# Designing an antibody Fv against a Pantoea DUF3658 protein

This site on the DUF3658 domain-containing protein from Pantoea poses a problem of mixed chemistry. Its loops carry both arginines and acidic residues, while its helices present nonpolar side chains among further acids. A binder has to cover the nonpolar surface while compensating any charges it takes out of water. All structures and outcomes here come from computation, and none has been measured.

Target sequence: MMNFKTVINIDEATCQELILKECNSEWTIVTYIVADVMTATREKFGKMEGDLAIEERLKYLASIGMIEIDDPSQRYGRYNVRLSKTYRTK

Starting Fv: VH: QVQLVQSGAEVKKPGSSVKVSCKASGGTFRVYLLSWVRQAPGQGLEYLGEVYLFIPRPNYNKKFKGRVTITADKSTSTAYMELSSLRSEDTAVYYCARTDVSERYSDFGMEYWGQGTMVTVSS VL: DVVMTQSPLSLPVTLGQPASISCRSSQSLVTSNGITLLNWFQQRPGQSPRRLIYKASNRTSGVPDRFSGSGSGTDFTLKISRVEAEDVGVYYCMQDLQDPDTFGQGTKLEIK

Backbone model:
Amino acid sequence: MMNFKTVINIDEATCQELILKECNSEWTIVTYIVADVMTATREKFGKMEGDLAIEERLKYLASIGMIEIDDPSQRYGRYNVRLSKTYRTK
Amino acid sequence: QVQLVQSGAEVKKPGSSVKVSCKASGGTFRVYLLSWVRQAPGQGLEYLGEVYLFIPRPNYNKKFKGRVTITADKSTSTAYMELSSLRSEDTAVYYCARTDVSERYSDFGMEYWGQGTMVTVSS
Amino acid sequence: DVVMTQSPLSLPVTLGQPASISCRSSQSLVTSNGITLLNWFQQRPGQSPRRLIYKASNRTSGVPDRFSGSGSGTDFTLKISRVEAEDVGVYYCMQDLQDPDTFGQGTKLEIK
Repeated sequence: MMNFKTVINIDEATCQELILKECNSEWTIVTYIVADVMTATREKFGKMEGDLAIEERLKYLASIGMIEIDDPSQRYGRYNVRLSKTYRTK
Repeated sequence: QVQLVQSGAEVKKPGSSVKVSCKASGGTFRVYLLSWVRQAPGQGLEYLGEVYLFIPRPNYNKKFKGRVTITADKSTSTAYMELSSLRSEDTAVYYCARTDVSERYSDFGMEYWGQGTMVTVSS
Repeated sequence: DVVMTQSPLSLPVTLGQPASISCRSSQSLVTSNGITLLNWFQQRPGQSPRRLIYKASNRTSGVPDRFSGSGSGTDFTLKISRVEAEDVGVYYCMQDLQDPDTFGQGTKLEIK
């Protein structure tokens, strides 16, 4: 049983859309993506989404194949992400 | 030019806490990591933890079992390391080190170092 | 934790001669992308550490080319082609692939 202390400021579908928009086709360190999404939520909604919530959503998107993580066992801020092939080549 | 300036030396009693600061300046990287490493007199280097300055969620060396707290203040470009329940074996020089992180590559490895902060724990 | 083992721990060297320091890790230091996360640091007497080498073989900017790093997997070497008086100090290897970051015990280089 896990205790979540993360406050979600925006809905999950909107967070997903922003993550996919900010992710690149090339491997990018996750903290650049998290920072860009936080900035986007501040600009669009006047409140920044929490970094923990963004990372949790990002890992979920990886688990369902929308993005790739190069080393899912790495500590926070030490792994790279990119869009899956399906989302890179349209 | 990247510079890391740490707070001054501290003398503490066992059971107390110490908070060391590290102010970063210079450099061109948007993303960088500040790490804390200590060195007991005549001994090797030991990693305590790290934090990205603009996303202040730290990673900790589990060896310290919640005695270490690392925070960051983006507005002052300053990271802090607080060590609680001090013991004599915590007597050491405490360093901060900076890793600039490129967007397309992981460039870890503590390129820049502060001058060190001597913390002496004595009864 | 990944154990980093250096040898020798004490290295007396004649000025102008080569020096070689070994570092072995208890686990491979290669990422899933083929990058080796092994660093070398120099600490001169009374000074902060200074990074010499990152990613096993890349010299940090400003480090003289007499310093070189090599190795892969679990076995790594730092070489100094011609030791100078300013090279006196303690040398550390460090891995930053696995949490927590860990250092070798250090190798003290002295001029004999």

The prefixes H: and L: mark the binder's heavy and light chains, and residues without a prefix belong to the target. Numbering runs sequentially along each chain and follows no antibody scheme. Each candidate is built on and compared with the working design, the best one so far.

## H:R57E/R104Y/F108L and L:S32I

In the starting design, H:Arg57 forms salt bridges with Asp51 and Glu55, and H:Arg104 pairs with Glu26. H:Phe108 rests against Ile29 and Arg78, while L:Ser32 hydrogen-bonds to the Asp70 backbone.

Swapping all four gives a candidate that ranks far worse and cannot be placed reliably on the target. A glutamate facing Asp51 and Glu55 would plausibly be repelled, but its effect cannot be separated from the others.

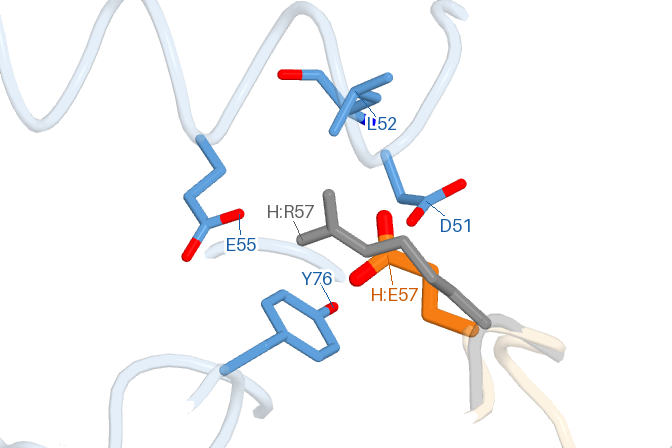
H:R57E is overlaid on the earlier pose near Asp51, Leu52, Glu55 and Tyr76, with the old side chain gray, the new one orange and target residues blue. The close-ups each come from a single predicted structure, whose polar contacts are dashed; the text goes by what most predictions agree on, which may be fewer bonds.

## H:V31K/N59Q/R104Y/F108T

H:Val31 touches Tyr32, and H:Asn59 lies against Arg75 while bonding to the Tyr76 backbone. They change together with H:Arg104, the partner of Glu26, and H:Phe108, which covers Ile29 and Arg78.

The candidate is predicted to bind more weakly. H:Lys31 still meets Tyr32, H:Gln59 keeps the backbone bond and H:Tyr104 finds Trp27. However, H:Thr108 makes no lasting contact, and H:Arg30 loses Tyr32 and Asp36. Lost aromatic packing and salt bridges may both contribute.

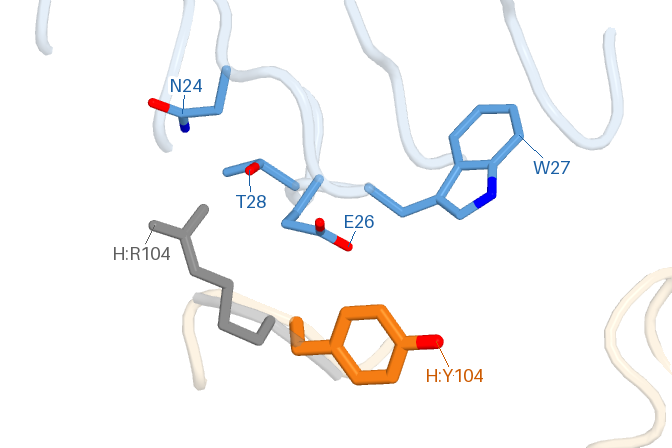
H:R104Y is shown with Asn24, Glu26, Trp27 and Thr28.

## H:E50D

H:Glu50 in CDR-H2 forms salt bridges with Arg75 and Arg78. Aspartate offers the same charge on a side chain one methylene shorter.

This swap is predicted to destabilize the complex severely. H:Asp50 holds neither arginine, and the hydrogen bonds from H:Tyr47 to Arg75 and from H:Asn59 to Tyr76 also disappear. The carboxylate apparently needs glutamate's reach.

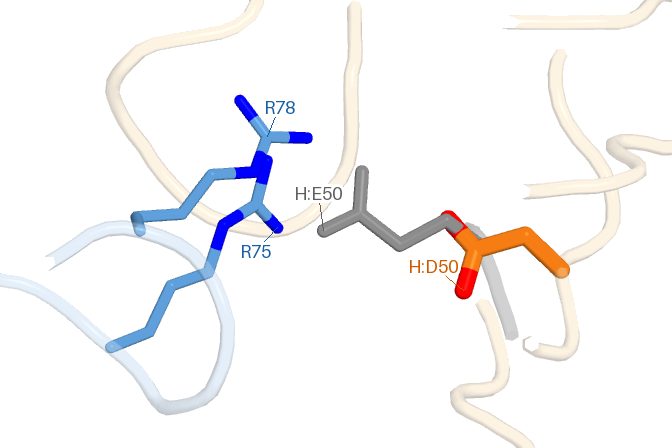
H:E50D is shown with Arg75 and Arg78.

## H:S102M/S106F/F108D and L:D101W

H:Ser102 only grazes Ile29 and Tyr32, H:Ser106 hydrogen-bonds to Asn80, and H:Phe108 contacts Ile29 and Arg78. L:Asp101 pairs with Arg75 and Arg78.

By the model, the candidate with these four swaps is far less likely to bind, and it has no dependable pose. Adding three bulky side chains while removing an aromatic contact and an arginine partner may be too much, though no single cause is isolated.

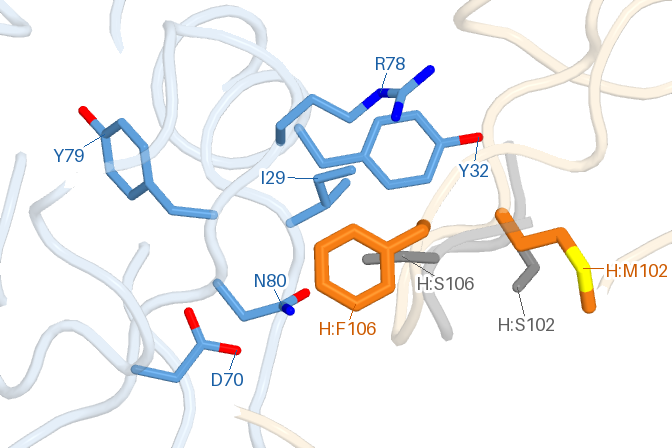
H:S102M/S106F is shown with Ile29, Tyr32, Asp70, Arg78, Tyr79 and Asn80.

## L:N33L

L:Asn33 in CDR-L1 hydrogen-bonds to Asp70. Leucine is similar in size but nonpolar.

The candidate ranks better and becomes the working design. L:Leu33 lies against Trp27 and Asp70, while H:Arg57 loses touch with Leu52. Covering the tryptophan is probably worth more than a hydrogen bond for which water can compete.

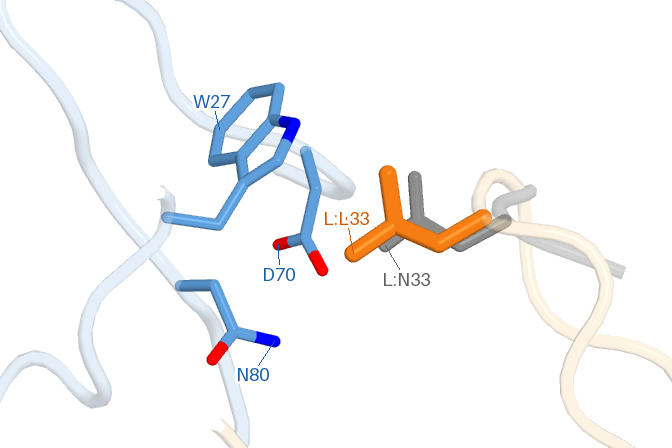
L:N33L is shown with Trp27, Asp70 and Asn80.

## H:Y52Q/N59Y and L:L33N/D99A

H:Tyr52 sits against Thr31 and Gly77 and bonds to the Gly77 backbone, while H:Asn59 engages Arg75 and Tyr76. L:Leu33, which here reverts to asparagine, covers Trp27 and Asp70, and L:Asp99 pairs with Arg75.

The result is far inferior by the score, with no trustworthy binding geometry. Three swaps alter partners of the loop from Arg75 to Gly77, so a weakened grip there is a reasonable guess.

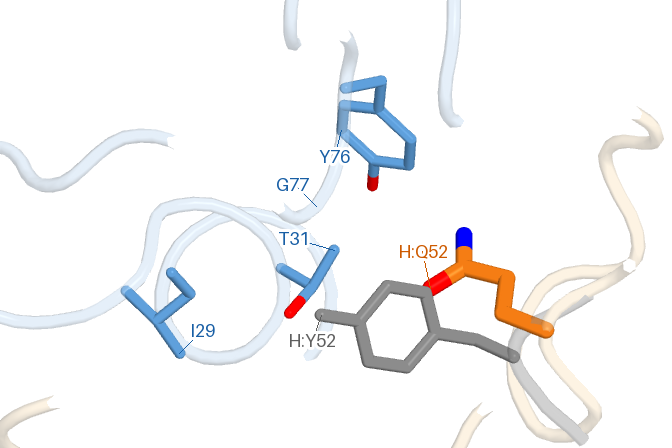
H:Y52Q is shown with Ile29, Thr31, Tyr76 and Gly77.

## L:D96R

L:Asp96 in CDR-L3 hydrogen-bonds to Arg78 through its own backbone. Arginine reverses its charge.

The candidate ranks about the same and is not kept. The backbone bond survives, and L:Arg96 leans on Arg78, bringing like charges close. Added packing may offset the repulsion, although contacts elsewhere also come and go.

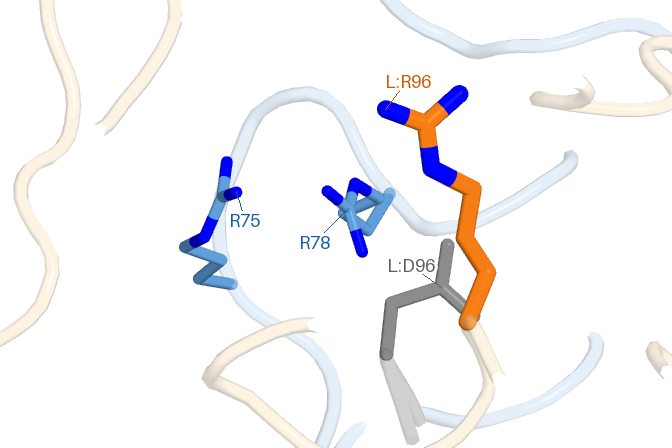
L:D96R is shown with Arg75 and Arg78.

## L:D101P

Proline replaces L:Asp101, the CDR-L3 acid that bridges Arg75 and Arg78.

Predicted binding is weaker. L:Pro101 scarcely reaches either arginine and no other contact changes, so the missing salt bridges are the likeliest cause.

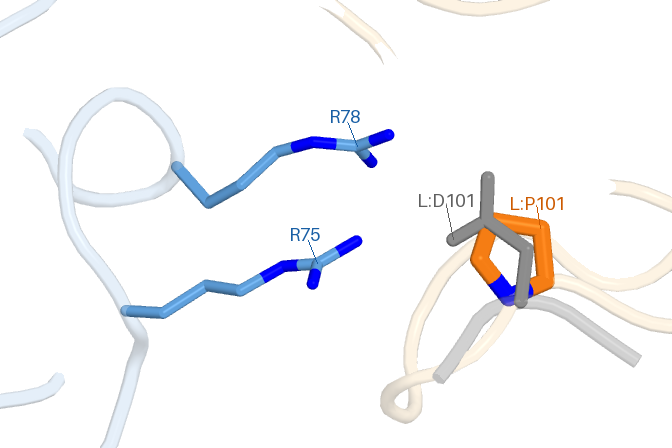
L:D101P is shown with Arg75 and Arg78.

## H:L33I

H:Leu33 in CDR-H1 makes only glancing contact with Arg78. Isoleucine moves the side chain's branch closer to the backbone.

This candidate ranks worse. H:Ile33 is just as peripheral and H:Tyr52 gains contact with Tyr76, but L:Asp101 loses its salt bridge to Arg78. The leucine may help indirectly, by shaping the space around that arginine.

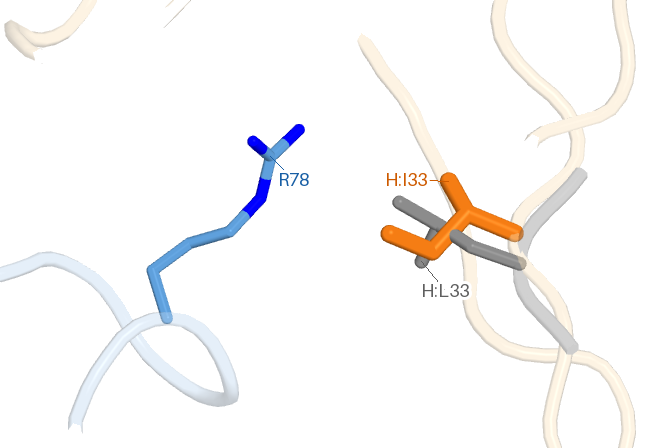
H:L33I is shown with Arg78.

## H:V31W

H:Val31, which touches Tyr32 from CDR-H1, becomes the much larger tryptophan.

The swap is predicted to destabilize the complex greatly. H:Trp31 reaches Tyr32 and Ala35, H:Arg30 loses Tyr32, and H:Arg57 regains Leu52. The indole may crowd its neighbor, but the contacts do not explain so large a drop.

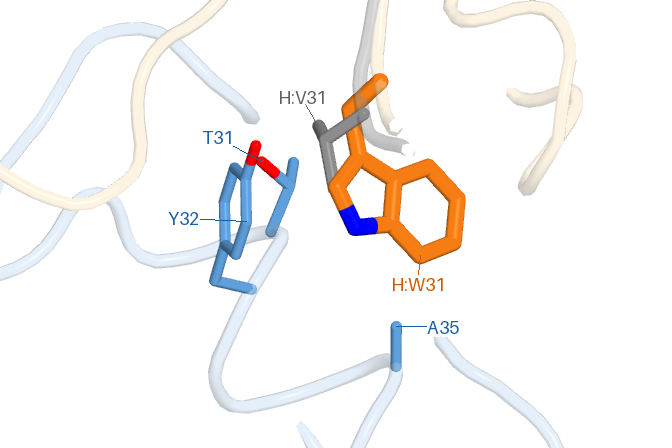
H:V31W is shown with Thr31, Tyr32 and Ala35.

## L:D96N

L:Asp96, with its backbone bond to Arg78, changes to a neutral amide of nearly the same shape.

The candidate is predicted to bind more tightly and becomes the working design. The backbone bond stays, the L:Gln98 backbone gains a bond to Arg75, and H:Arg104 recovers the Glu26 salt bridge seen at the start. A small neutral residue may settle the loop. Removing the acid is probably not the whole reason, since arginine brings no gain.

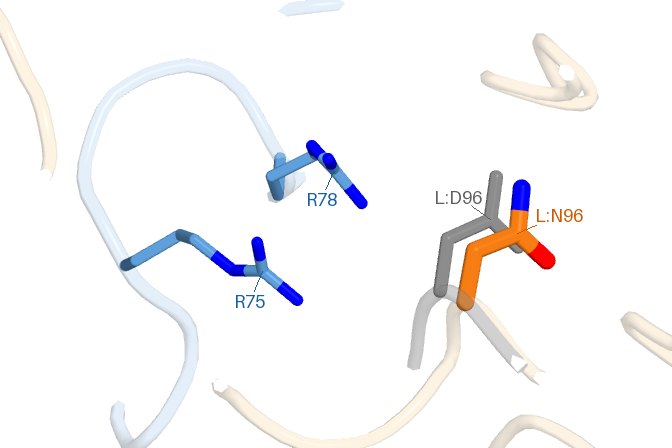
L:D96N is shown with Arg75 and Arg78.

## L:D99N

L:Asp99 lies along Arg75 and forms a salt bridge with it. Here it undergoes the same acid-to-amide swap.

Predicted binding is essentially unchanged, and the aspartate stays. L:Asn99 keeps the packing without the salt bridge, which suggests that this charge pair adds little.

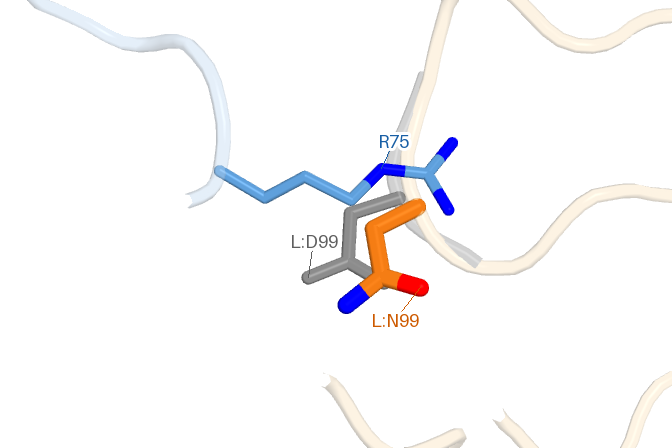
L:D99N is shown with Arg75.

## H:Y52N

H:Tyr52 in CDR-H2 spans Thr31 and Gly77 and hydrogen-bonds to the glycine's backbone. Asparagine is polar but much shorter.

The model finds this candidate less likely to bind. H:Asn52 merely brushes Thr31 and leaves Gly77 behind. The ring seems to supply both packing surface and the reach needed for the hydrogen bond.

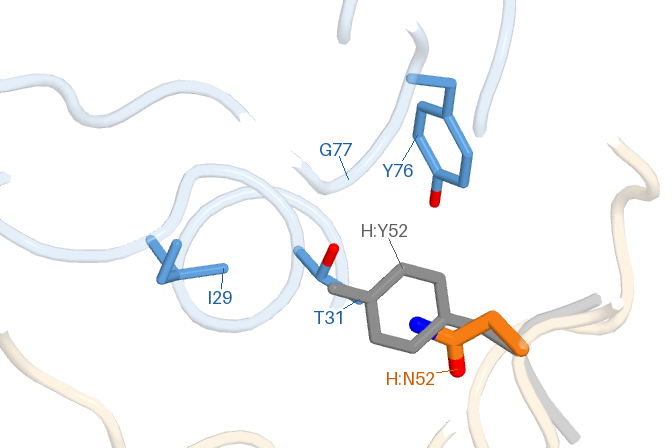
H:Y52N is shown with Ile29, Thr31, Tyr76 and Gly77.

## H:E103M

H:Glu103 in CDR-H3 rests on Thr28 and Tyr32 and shares a backbone-to-backbone hydrogen bond with Ile29. Methionine has similar length and no charge.

The two designs are level by the score, so glutamate remains. H:Met103 preserves all these contacts, and H:Tyr52 adds a bond to Thr31. This position appears to work through its backbone and packing, with little need for charge.

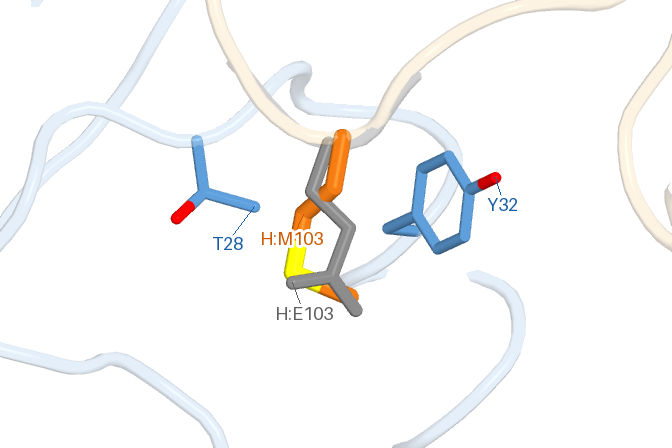
H:E103M is shown with Thr28 and Tyr32.

## H:L33W

H:Leu33, at the edge of contact with Arg78, is enlarged to tryptophan.

The candidate is inferior by the score. H:Trp33 does press against Arg78, but H:Glu50 loses its salt bridge to Arg75, H:Tyr52 its bond to Gly77 and H:Ile55 its contact with Thr31. As with isoleucine, a new shape here seems to disturb more valuable interactions nearby.

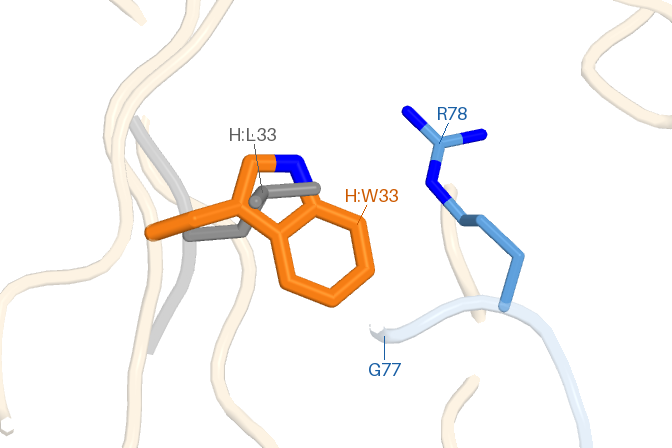
H:L33W is shown with Gly77 and Arg78.

## H:E50S

Small, neutral serine replaces H:Glu50, the partner of Arg75 and Arg78.

Binding is predicted to be far weaker. H:Ser50 has no persistent contact with the target, H:Tyr47 loses Arg75, and H:Tyr52 no longer rests on Gly77. New contacts from H:Phe54 to Met38 and Met48 do not compensate. Together with the aspartate result, this implies that both charge and length matter.

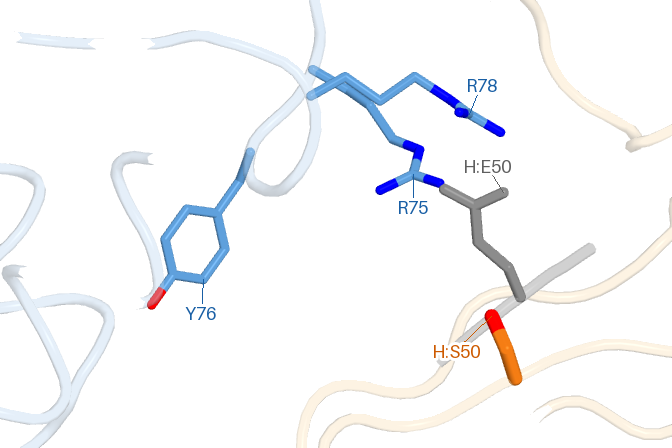
H:E50S is shown with Arg75, Tyr76 and Arg78.

## H:V31L/R57T/R104Y and L:Q98H

H:Val31 touches Tyr32, while H:Arg57 pairs with Asp51 and Glu55 and contacts Leu52 and Tyr76. H:Arg104 pairs with Glu26, and the L:Gln98 backbone bonds to Arg75.

Together the four swaps are predicted to stabilize the complex, and all enter the working design. H:Thr57 hydrogen-bonds to Asp51 through both side chain and backbone while keeping Leu52 and Tyr76, and H:Pro56 now meets Asp51 too. H:Leu31 covers Thr31 as well as Tyr32, L:His98 keeps the backbone bond, and H:Tyr104 only skims Trp27. Elsewhere, H:Tyr52 gains a bond to Thr31 and H:Ile55 loses Val34.

A closer fit around Asp51 and Thr31 may outweigh the lost salt bridges, but the gain cannot be assigned to any one swap.

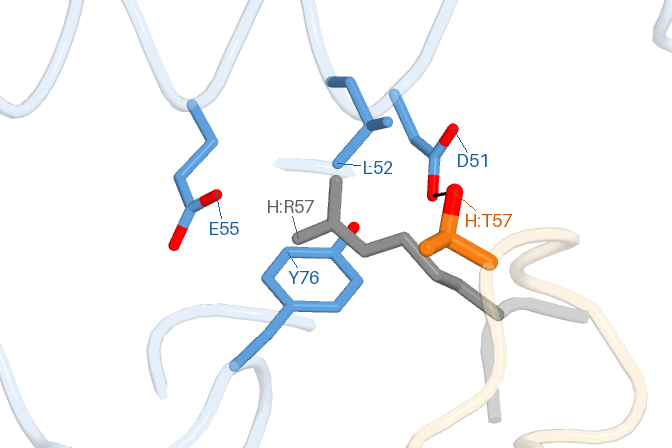
H:R57T is shown with Asp51, Leu52, Glu55 and Tyr76.

## H:I55F

H:Ile55 in CDR-H2 sits among Thr31, Ala35, Asp51 and Tyr76. Phenylalanine puts a larger, flat side chain there.

The ranking hardly moves, and isoleucine is retained. H:Phe55 picks up Val34 and Met38 but gives up Tyr76, and H:Thr57 loses its backbone bond to Asp51. The gains and losses probably cancel.

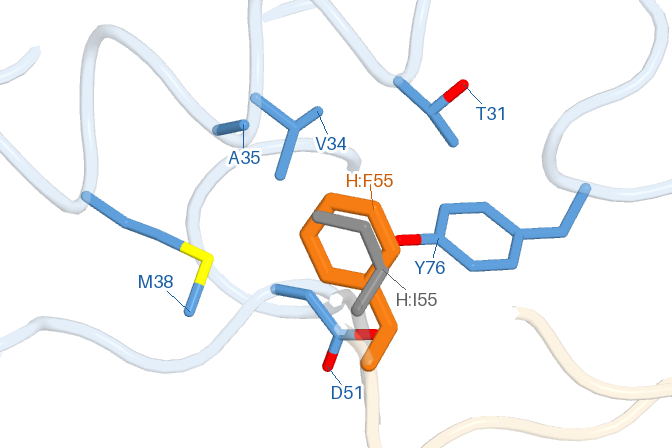
H:I55F is shown with Thr31, Val34, Ala35, Met38, Asp51 and Tyr76.

## The resulting design

The best design carries H:V31L/R57T/R104Y and L:N33L/D96N/Q98H. It ranks far better than the start, and its interface is predicted with confidence.

Final Fv: VH: QVQLVQSGAEVKKPGSSVKVSCKASGGTFRLYLLSWVRQAPGQGLEYLGEVYLFIPTPNYNKKFKGRVTITADKSTSTAYMELSSLRSEDTAVYYCARTDVSEYYSDFGMEYWGQGTMVTVSS VL: DVVMTQSPLSLPVTLGQPASISCRSSQSLVTSLGITLLNWFQQRPGQSPRRLIYKASNRTSGVPDRFSGSGSGTDFTLKISRVEAEDVGVYYCMQNLHDPDTFGQGTKLEIK

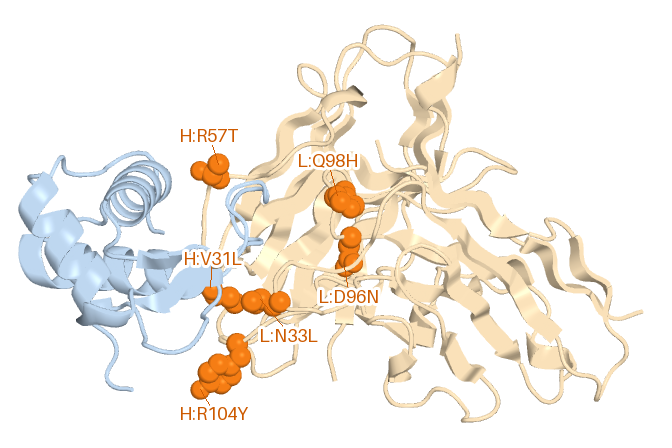
The final complex is shown with the target pale blue, the binder pale orange and the side chains that differ from the start as orange spheres.

## What this target wants from a binder

The predictions favor well-placed acids facing Arg75 and Arg78, above all H:Glu50, supported by L:Asp101. Beside them, they favor the long aromatic side chain of H:Tyr52 across Thr31 and Gly77, and H:Leu33 over either isoleucine or tryptophan. H:Phe108 is worth keeping against Ile29 and Arg78, though the evidence comes only from combined swaps.

Around this core, the preferred side chains are modest in size and uncharged: nonpolar L:Leu33 against Trp27 and the amide of L:Asn96 in CDR-L3. H:Leu31 and H:Thr57 are favored as part of a set with H:Tyr104 and L:His98. There is some latitude at L:Asp99, H:Glu103 and H:Ile55, which accept asparagine, methionine and phenylalanine respectively with little predicted change.

The predictions argue against shortening H:Glu50, removing the acid there or at L:Asp101, shrinking H:Tyr52, and placing tryptophan at H:31 or H:33. Extra contact from a larger side chain appears to be a poor trade when it costs the neighboring residues their hold on the target.